# Mutating a minibinder against a Thalassotalea helix-turn-helix protein

The target was a helix-turn-helix domain-containing protein from Thalassotalea.

Target sequence: MDIQKPLQTLASLARGVDPISKQAFAKDSPYNHPEIIRDLFSCVDFINDQTKRVRLTPEQIKQKNIDKGLPMNCGMPWTPALKQNLAEQFRQGLSVKDLASKFERTNASITAELKRQGLINEGGLPPF

Starting binder: MEEEEGEGEDDEEERRERLRKAIRQHKLFDKIMAVMMKLLMEIMEEREEEEDDDDDDDDDDDDKIDELMMKLARILLMFTLHFVEFLFYFLSNQ

Predicted starting complex, target first:
Amino acid sequence: MDIQKPLQTLASLARGVDPISKQAFAKDSPYNHPEIIRDLFSCVDFINDQTKRVRLTPEQIKQKNIDKGLPMNCGMPWTPALKQNLAEQFRQGLSVKDLASKFERTNASITAELKRQGLINEGGLPPF
Amino acid sequence: MEEEEGEGEDDEEERRERLRKAIRQHKLFDKIMAVMMKLLMEIMEEREEEEDDDDDDDDDDDDKIDELMMKLARILLMFTLHFVEFLFYFLSNQ
């Protein structure tokens, strides 16, 4: 996901600069309204913080999780291989707690993925 | 000779400049809309992925995302109203 160009456009607006002409907006322009400018800066700051998380390599994400005391793979995407492996081990009888430990994810993450695959219902029980 | 084809040309140049301004405003609005829609769509997609981790203690993150969505919506509304006003003025001055 590459949001750098959209973010640059938003940042230009926050500085009161027309992102197409590269010229500053007139002082009385609606694009220079102080509340809009403040909202634009707030949005840019928040998105930059979120983008820093997205830019991290898998190794950096894992290290950040370890530093926070979270399971190592917390927030990592489920690959098709991981989904299949989870389903196979669940069918072998491993509990959600065992699966969370083995996959280094939260119980909630394991439960959510099993629900998506149809292996458990909302109660956490196998459909049969 | 202060004549004055210049006057007719000034009117035509003013008309051309007004048209160029309208085109610039339209392009600016289109770019802003595209950027805002892209950001909103990506934020909603990211929120959907986090919902898959039920029972995570992330009320703080949800509140921040909701606040961001409200600010983006407010910005979008203000820019839309400005563009509508510009269009109304431009059409009235044809």
């Amino acid at each position: 996901m590459d949001i750098q160009k959209p973010l640059q456009t938003l940042a230009s607006l926050a500085r009161g600069v027309d992102p197409i002409s590269k010229q500053a907006f007139a002082k009385d322009s609606p694009y220079n309204h102080p509340e809009i400018i403040r909202d634009l800066f707030s949005c840019v700051d928040f998105i930059n913080d979120q983008t820093k998380r997205v830019r991290l390599t898998p190794e950096q994400i894992k290290q950040k999780n370890i530093d926070k005391g979270l399971p190592m793979n917390c927030g990592m995407p489920w690959t098709p291989a991981l989904k299949q492996n989870l389903a196979e081990q669940f069918r072998q009888g491993l509990s959600v707690k065992d699966l969370a430990s083995k996959f280094e994810r939260t119980n909630a993450s394991i439960t959510a993925e099993l629900k998506r695959q149809g292996l458990i219902n909302e109660g956490g029980l196998p459909p049969f | 000779m202060e004549e004055e084809e210049g006057e007719g040309e000034d009117d035509e140049e003013e008309r051309r400049e007004r048209l160029r301004k309208a085109i610039r405003q339209h392009k600016l609005f289109d770019k802003i809309m595209a950027v805002m829609m892209k950001l909103l769509m990506e934020i909603m997609e990211e929120r959907e992925e986090e919902e898959d981790d039920d029972d995570d203690d992330d009320d703080d993150d949800d509140d921040k995302i909701d606040e961001l969505m409200m600010k983006l919506a407010r910005i979008l509304l203000m820019f839309t109203l400005h563009f509508v006003e510009f269009l109304f003025y431009f059409l009235s001055n044809q």

Every structure and binding verdict here came from computation, not from experiment.

## 1. p.Asp55Ala

Asp55, in the binder's loop, had no stable contact with the target. With p.Asp55Ala, the predicted interaction was undisturbed. The binder shifted and the alanine grazed target Met76, apparently too lightly to matter. The starting sequence remained the working design.

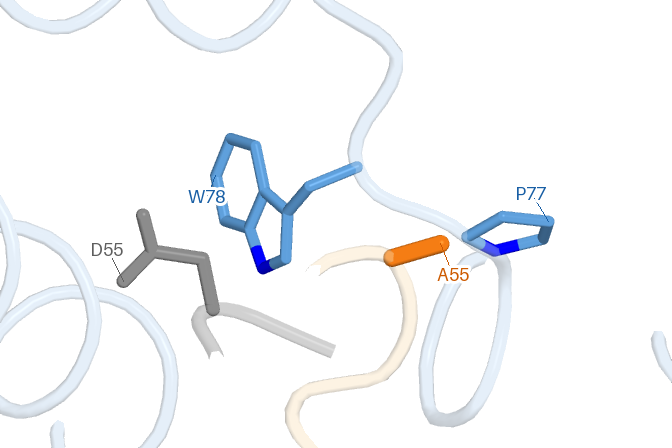
The p.Asp55Ala site near target Pro77 and Trp78, with the old binder overlaid on the new pose, the old side chain gray, the new one orange and target residues blue. In every panel, a dashed line is a polar contact in that particular model; the discussion ignores those that don't recur across predictions.

## 2. p.Asp53Glu/p.Leu68Asp

Loop residue Asp53 brushed target Ser109, while Leu68 in helix 2 packed against target Cys43 and Phe46. Once both mutations were in the sequence, predicted affinity was far lower. The candidate could not be placed reliably on the target and was dropped. Putting a charge on a hydrophobic patch was the likelier cause, although neither mutation was tested alone.

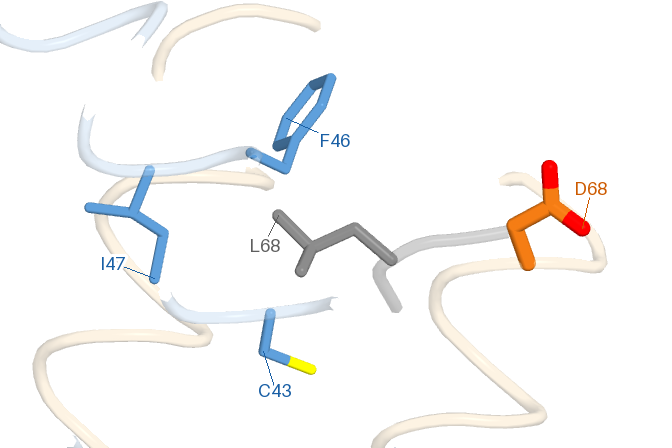
The p.Leu68Asp mutation, overlaid on the earlier pose beside target Cys43, Phe46 and Ile47.

## 3. p.Asp61Glu

Asp61 in helix 2 formed a salt bridge with target Arg53. For p.Asp61Glu, modelled binding was steady. The longer acid kept the bridge, suggesting that either reach would do, while binder His82 lost contact with target Tyr31. Asp61 stayed.

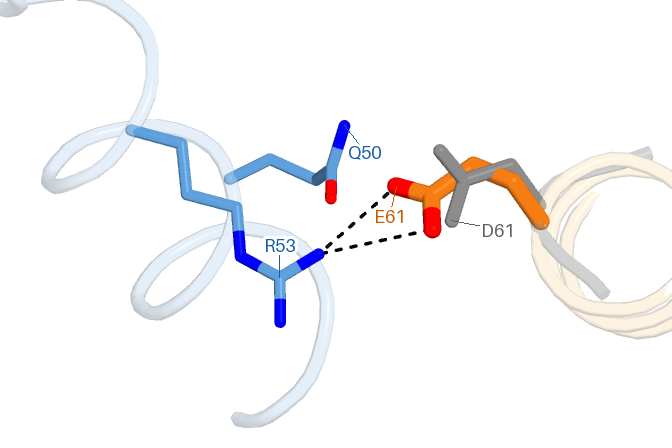
Position 61 before and after p.Asp61Glu, overlaid beside target Gln50 and Arg53.

## 4. p.Arg24His

Arg24 in helix 1 made no lasting target contact. Set against the working design, the p.Arg24His candidate was superior in predicted binding and replaced it. His24 hydrogen-bonded to target Asp18 and packed against target Ile20, which binder Leu28 now reached too. A compact ring with polar nitrogens probably suited this partly acidic, partly hydrophobic loop better than a long, flexible arginine.

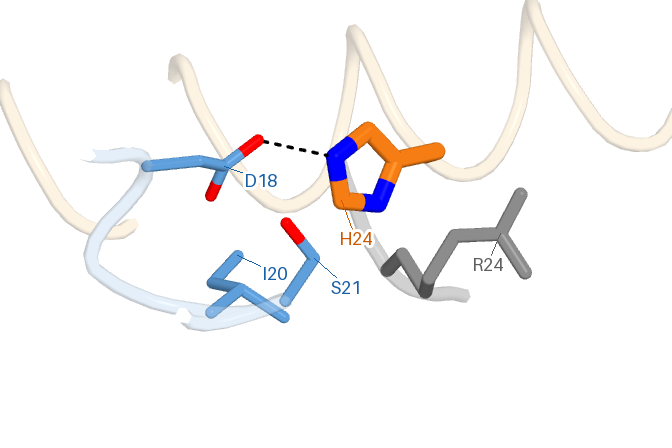
The p.Arg24His site with target Asp18, Ile20 and Ser21.

## 5. p.His24Lys/p.Lys27His

In helix 1, His24 held target Asp18 and Ile20, and Lys27 only grazed that isoleucine. Given these two mutations, computed binding dropped sharply, and neither was kept.

Lys24 found no stable partner, while His27 packed against target Ile20. Binder Lys71 gained packing with target Asp39, and binder Lys31 lost target Pro19. Since lysine, like arginine, failed to engage from position 24, losing that histidine plausibly mattered most, though the pair was not separated.

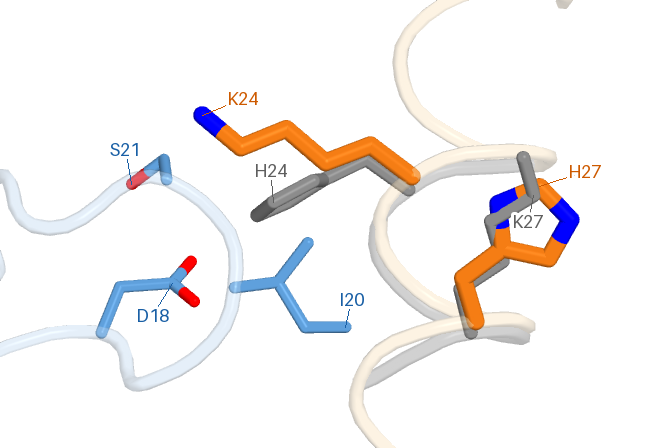
An overlay for p.His24Lys/p.Lys27His with target Asp18, Ile20 and Ser21.

## 6. p.Asp10Tyr/p.Glu51Met/p.Leu76Met

The binder's Asp10 (helix 1), Glu51 (loop) and Leu76 (helix 2) all lacked consistent target contacts. Due to the three mutations together, the predicted interaction was reinforced, and all entered the working design. None of the new side chains engaged the target either, and binder Lys31 lost its packing against target Thr9. The contacts did not explain the gain.

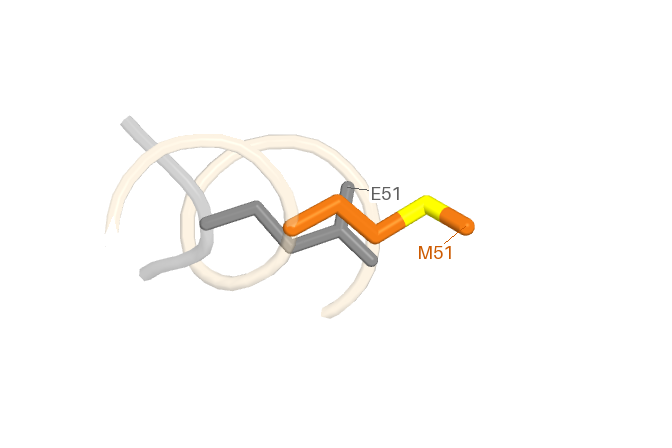
An overlay for p.Glu51Met, with no target residue close enough to draw.

## 7. p.Val84Ile

Val84 in helix 2 had no regular partner on the target. Once isoleucine was in its place, expected affinity was essentially unchanged. The binder's placement shifted, but Ile84 also stayed out of contact, so its extra carbon presumably had nothing to offer. Valine was retained.

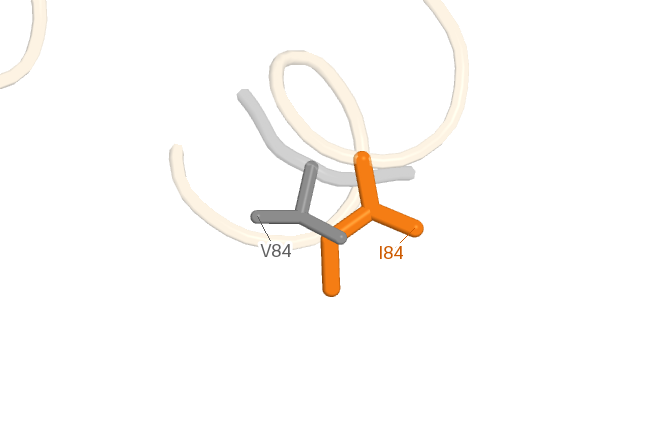
The p.Val84Ile site, with no target residue within drawing distance.

## 8. p.Leu68Ile

Leu68 in helix 2 rested on target Cys43 and Phe46. For p.Leu68Ile, predicted binding was higher, and the mutation was carried forward.

Ile68 kept both partners and added target Ser42 as the binder shifted. Binder Leu39 gained packing with target Leu10, while binder Lys71 lost target Cys43. Isoleucine branches closer to the backbone than leucine, and that shape may have seated the helices better.

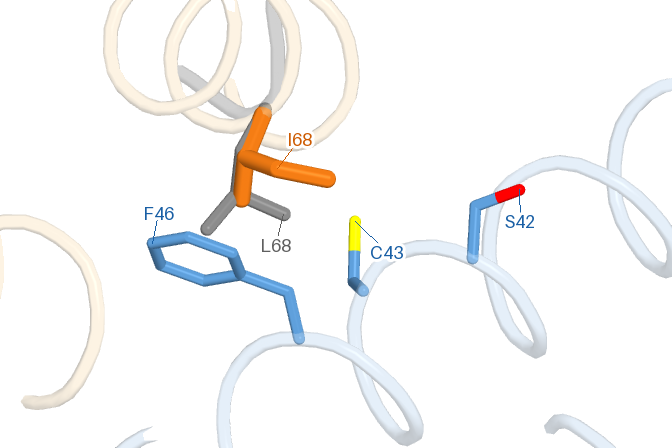
Position 68 before and after p.Leu68Ile, overlaid beside target Ser42, Cys43 and Phe46.

## 9. p.Leu39Phe/p.Asp53Asn/p.Lys71Tyr

Leu39 in helix 1 lay against target Pro6, Leu10 and Ile47, and loop residue Asp53 skimmed target Gly75, Met76, Arg105 and Ser109. Lys71 in helix 2 made a salt bridge to target Asp39 and a hydrogen bond to target Ser42. Against the working design, this candidate's modelled binding was far inferior, and it was discarded.

The binder moved, with Phe39 also reaching target Ile3 and Leu7, and Asn53 holding nothing steadily. Tyr71 kept the lysine's packing but neither polar bond. Those lost bonds or crowding by the phenylalanine could each have contributed; touching more residues did not guarantee a better fit.

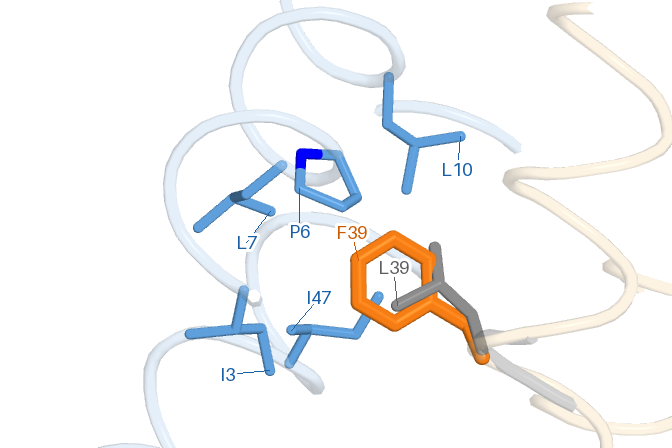
An overlay for p.Leu39Phe among target Ile3, Pro6, Leu7, Leu10 and Ile47.

## 10. p.Asp53Ser

Asp53 made only glancing contacts from the loop to target Gly75, Met76, Arg105 and Ser109. Given p.Asp53Ser, predicted binding stayed level. Serine brushed much the same target surface, adding Pro77 and Trp78 and leaving Ser109, so the charge here seemed dispensable. The mutation was not adopted.

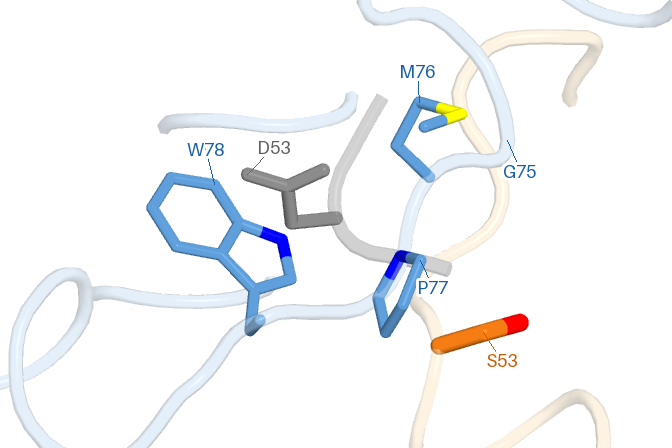
An overlay for p.Asp53Ser near target Gly75, Met76, Pro77 and Trp78.

## 11. p.Ile68Val

Ile68 in helix 2 contacted target Ser42, Cys43 and Phe46. With p.Ile68Val, the computed interaction was undisturbed, and isoleucine stayed. Valine kept Cys43 and Phe46 but let go of Ser42. Isoleucine's advantage over leucine therefore probably owed more to the branching it shares with valine than to touching that serine.

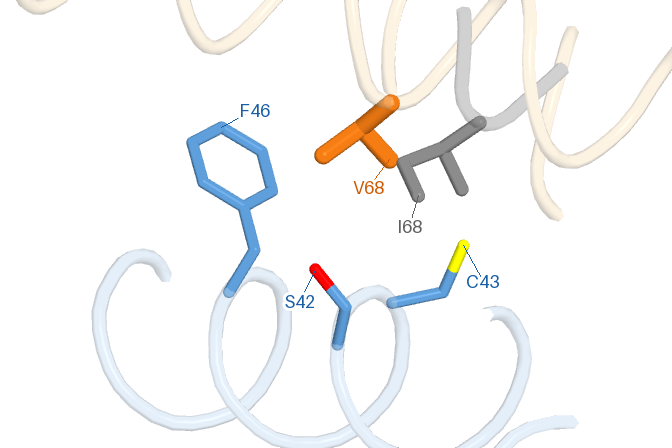
The p.Ile68Val site with target Ser42, Cys43 and Phe46.

## 12. p.Phe79Tyr

Phe79 in helix 2 packed against target Tyr31 and Ile36. Once p.Phe79Tyr was in the sequence, predicted affinity was about the same. The ring kept both partners, and the added hydroxyl appeared neither to help nor to interfere. The working design kept phenylalanine.

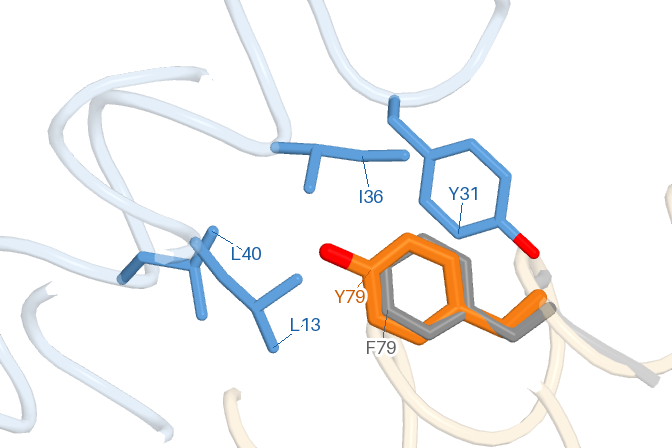
An overlay for p.Phe79Tyr among target Leu13, Tyr31, Ile36 and Leu40.

## 13. p.Val35Tyr/p.Glu46His/p.Phe79Ala

In helix 1, Val35 touched target Pro6 and Thr9, and Glu46 formed a salt bridge with target Arg55. Binder Phe79 covered target Tyr31 and Ile36. For this combination, modelled binding was lower, and it was set aside.

Tyr35 added target Lys5, His46 traded the bridge for packing against target Gln50, and Ala79 scarcely reached Tyr31. Binder Lys38 gained a hydrogen bond to the backbone of target Asp2, binder Met78 picked up target Pro30 and Tyr31, and binder Leu28 lost target Asp18. Losing the ring, the bridge or both may have outweighed the additions.

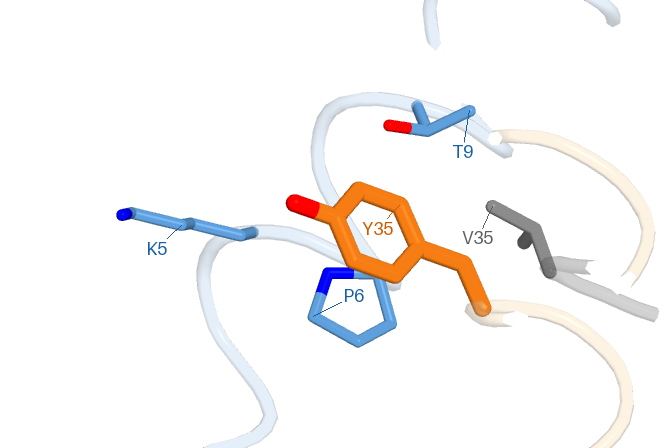
The p.Val35Tyr site with target Lys5, Pro6 and Thr9.

## 14. p.Leu28Glu/p.Leu39Glu/p.Lys71Arg

Leu28 in helix 1 nestled among target Asp18, Pro19, Ile20, Phe25 and Tyr31. Binder Leu39 met target Pro6, Leu10 and Ile47, and binder Lys71 bonded to target Asp39 and Ser42. Given these mutations, predicted binding dropped steeply, and the candidate was rejected.

No dependable bound arrangement emerged. Burying acids in two largely hydrophobic sites seemed a likelier cause than the charge-preserving arginine, although the effects were not isolated.

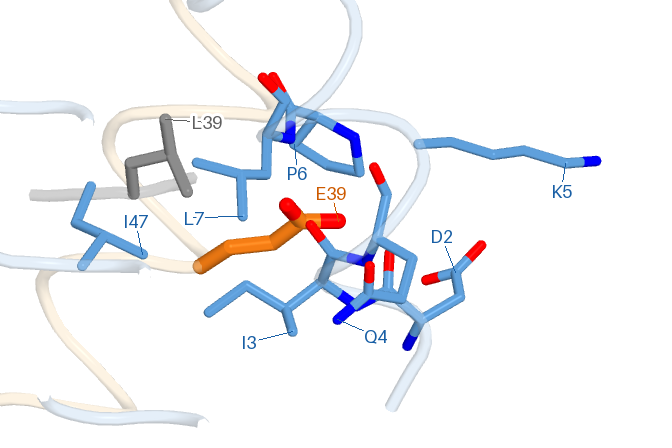
The p.Leu39Glu mutation, overlaid on the earlier pose near target residues including Ile3, Pro6, Leu7 and Ile47.

## 15. p.Asp52Asn

Asp52 in the binder's loop had no persistent target contact. With p.Asp52Asn, the modelled interaction was undisturbed. The neutral amide just reached target Arg116, and the acid had apparently offered little to lose at this stage. Asp52 remained.

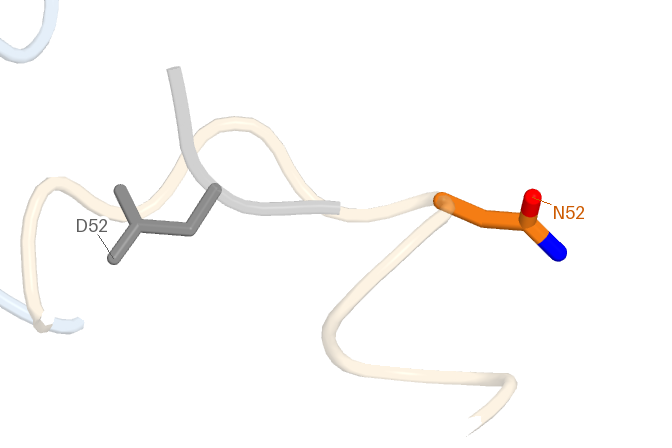
An overlay for p.Asp52Asn, with no target residue near enough to show.

## 16. p.Asp55Leu

Loop residue Asp55 still lacked a stable partner on the target. Once leucine replaced it, expected affinity was practically unchanged. Leu55 packed against target Ala108, but a small hydrophobic contact from a presumably mobile loop seemed worth little. Like alanine before it, leucine was not kept.

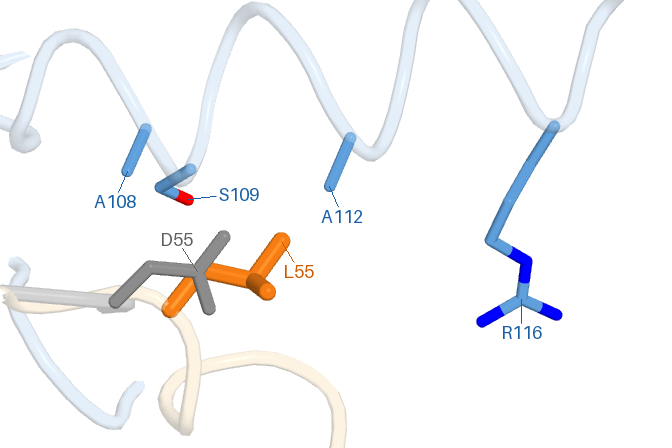
The p.Asp55Leu site with target Ala108, Ser109, Ala112 and Arg116.

## 17. p.Glu42Tyr/p.Glu46Leu

A turn apart on helix 1, Glu42 touched target Ile3 and Glu46 paired with target Arg55. Compared with the working design, this candidate was superior in predicted binding, and both mutations were kept.

Tyr42 packed against target Ile3, Ile47 and Gln50, and Leu46 against target Phe46 and Gln50. Binder Asp52 also gained a salt bridge to target Arg105 and a hydrogen bond to target Ser109. Broader hydrophobic coverage, perhaps helped by the loop, likely repaid the lost Arg55 bridge. Neither mutation could be credited alone.

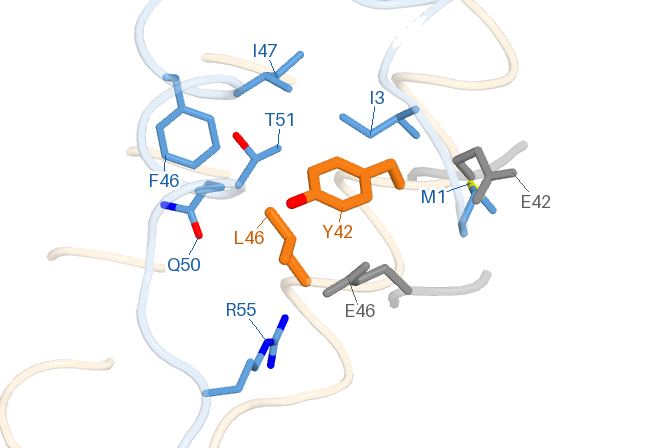
The p.Glu42Tyr/p.Glu46Leu pair with target residues including Ile3, Phe46, Ile47, Gln50 and Arg55.

## 18. p.Lys31His/p.Lys38Phe

On helix 1, Lys31 leaned on target Ile20 and Lys38 on target Pro6. Given both mutations, computed binding stayed level, so the lysines remained.

His31 kept Ile20, and Phe38 spread across target Met1, Asp2, Ile3 and Pro6, while binder His82 lost target Tyr31. That loss may have offset the additions, or the target's N-terminus may have been too flexible to reward them.

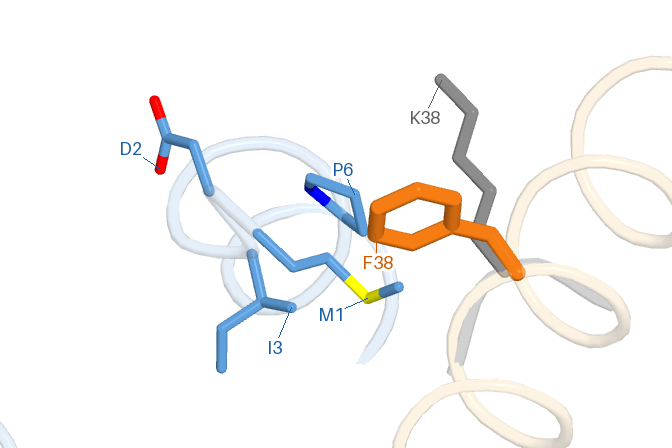
An overlay for p.Lys38Phe beside target Met1, Asp2, Ile3 and Pro6.

## The final design and what the predictions favored

Candidate 17 was the best overall, carrying p.Asp10Tyr/p.Arg24His/p.Glu42Tyr/p.Glu46Leu/p.Glu51Met/p.Leu68Ile/p.Leu76Met. Its interface was modelled with confidence, and its predicted binding was far better than the starting binder's.

Final sequence: MEEEEGEGEYDEEERRERLRKAIHQHKLFDKIMAVMMKLLMYIMELREEEMDDDDDDDDDDDDKIDEIMMKLARIMLMFTLHFVEFLFYFLSNQ

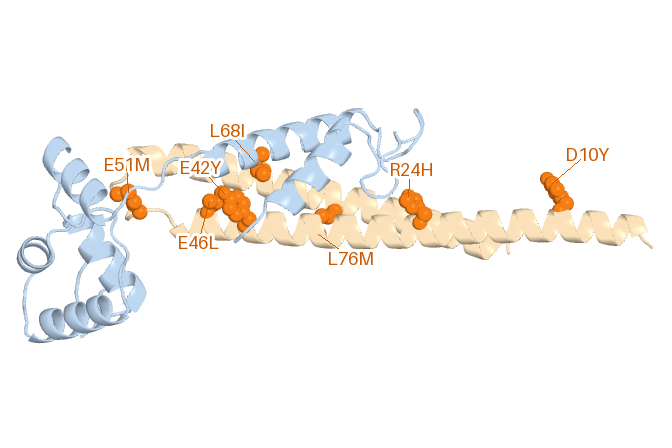
The whole final complex, with the target pale blue, the binder pale orange and side chains that differ from the start as orange spheres.

The predictions favored a hydrophobic face across both binder helices. Leu28 fitted the target loop around Ile20, Leu39 met target Pro6, Leu10 and Ile47, and phenylalanine or tyrosine at 79 covered target Tyr31 and Ile36. Isoleucine or valine at 68 suited target Cys43 and Phe46, and binder Tyr42 and Leu46 together extended the face toward target Gln50.

The favored design bordered this face with polar contacts: His24 to target Asp18, Lys71 and Arg74 around target Asp39 and Ser42, and either acid at 61 to target Arg53. Single mutations in the binder's loop made little predicted difference, although its Asp52 and Asp54 ended up bonding to the target.

The changes to avoid, all seen only in combinations, were acids at binder positions 28, 39 and 68, lysine in place of His24, alanine in place of Phe79, and aromatic rings at 39 and 71 together.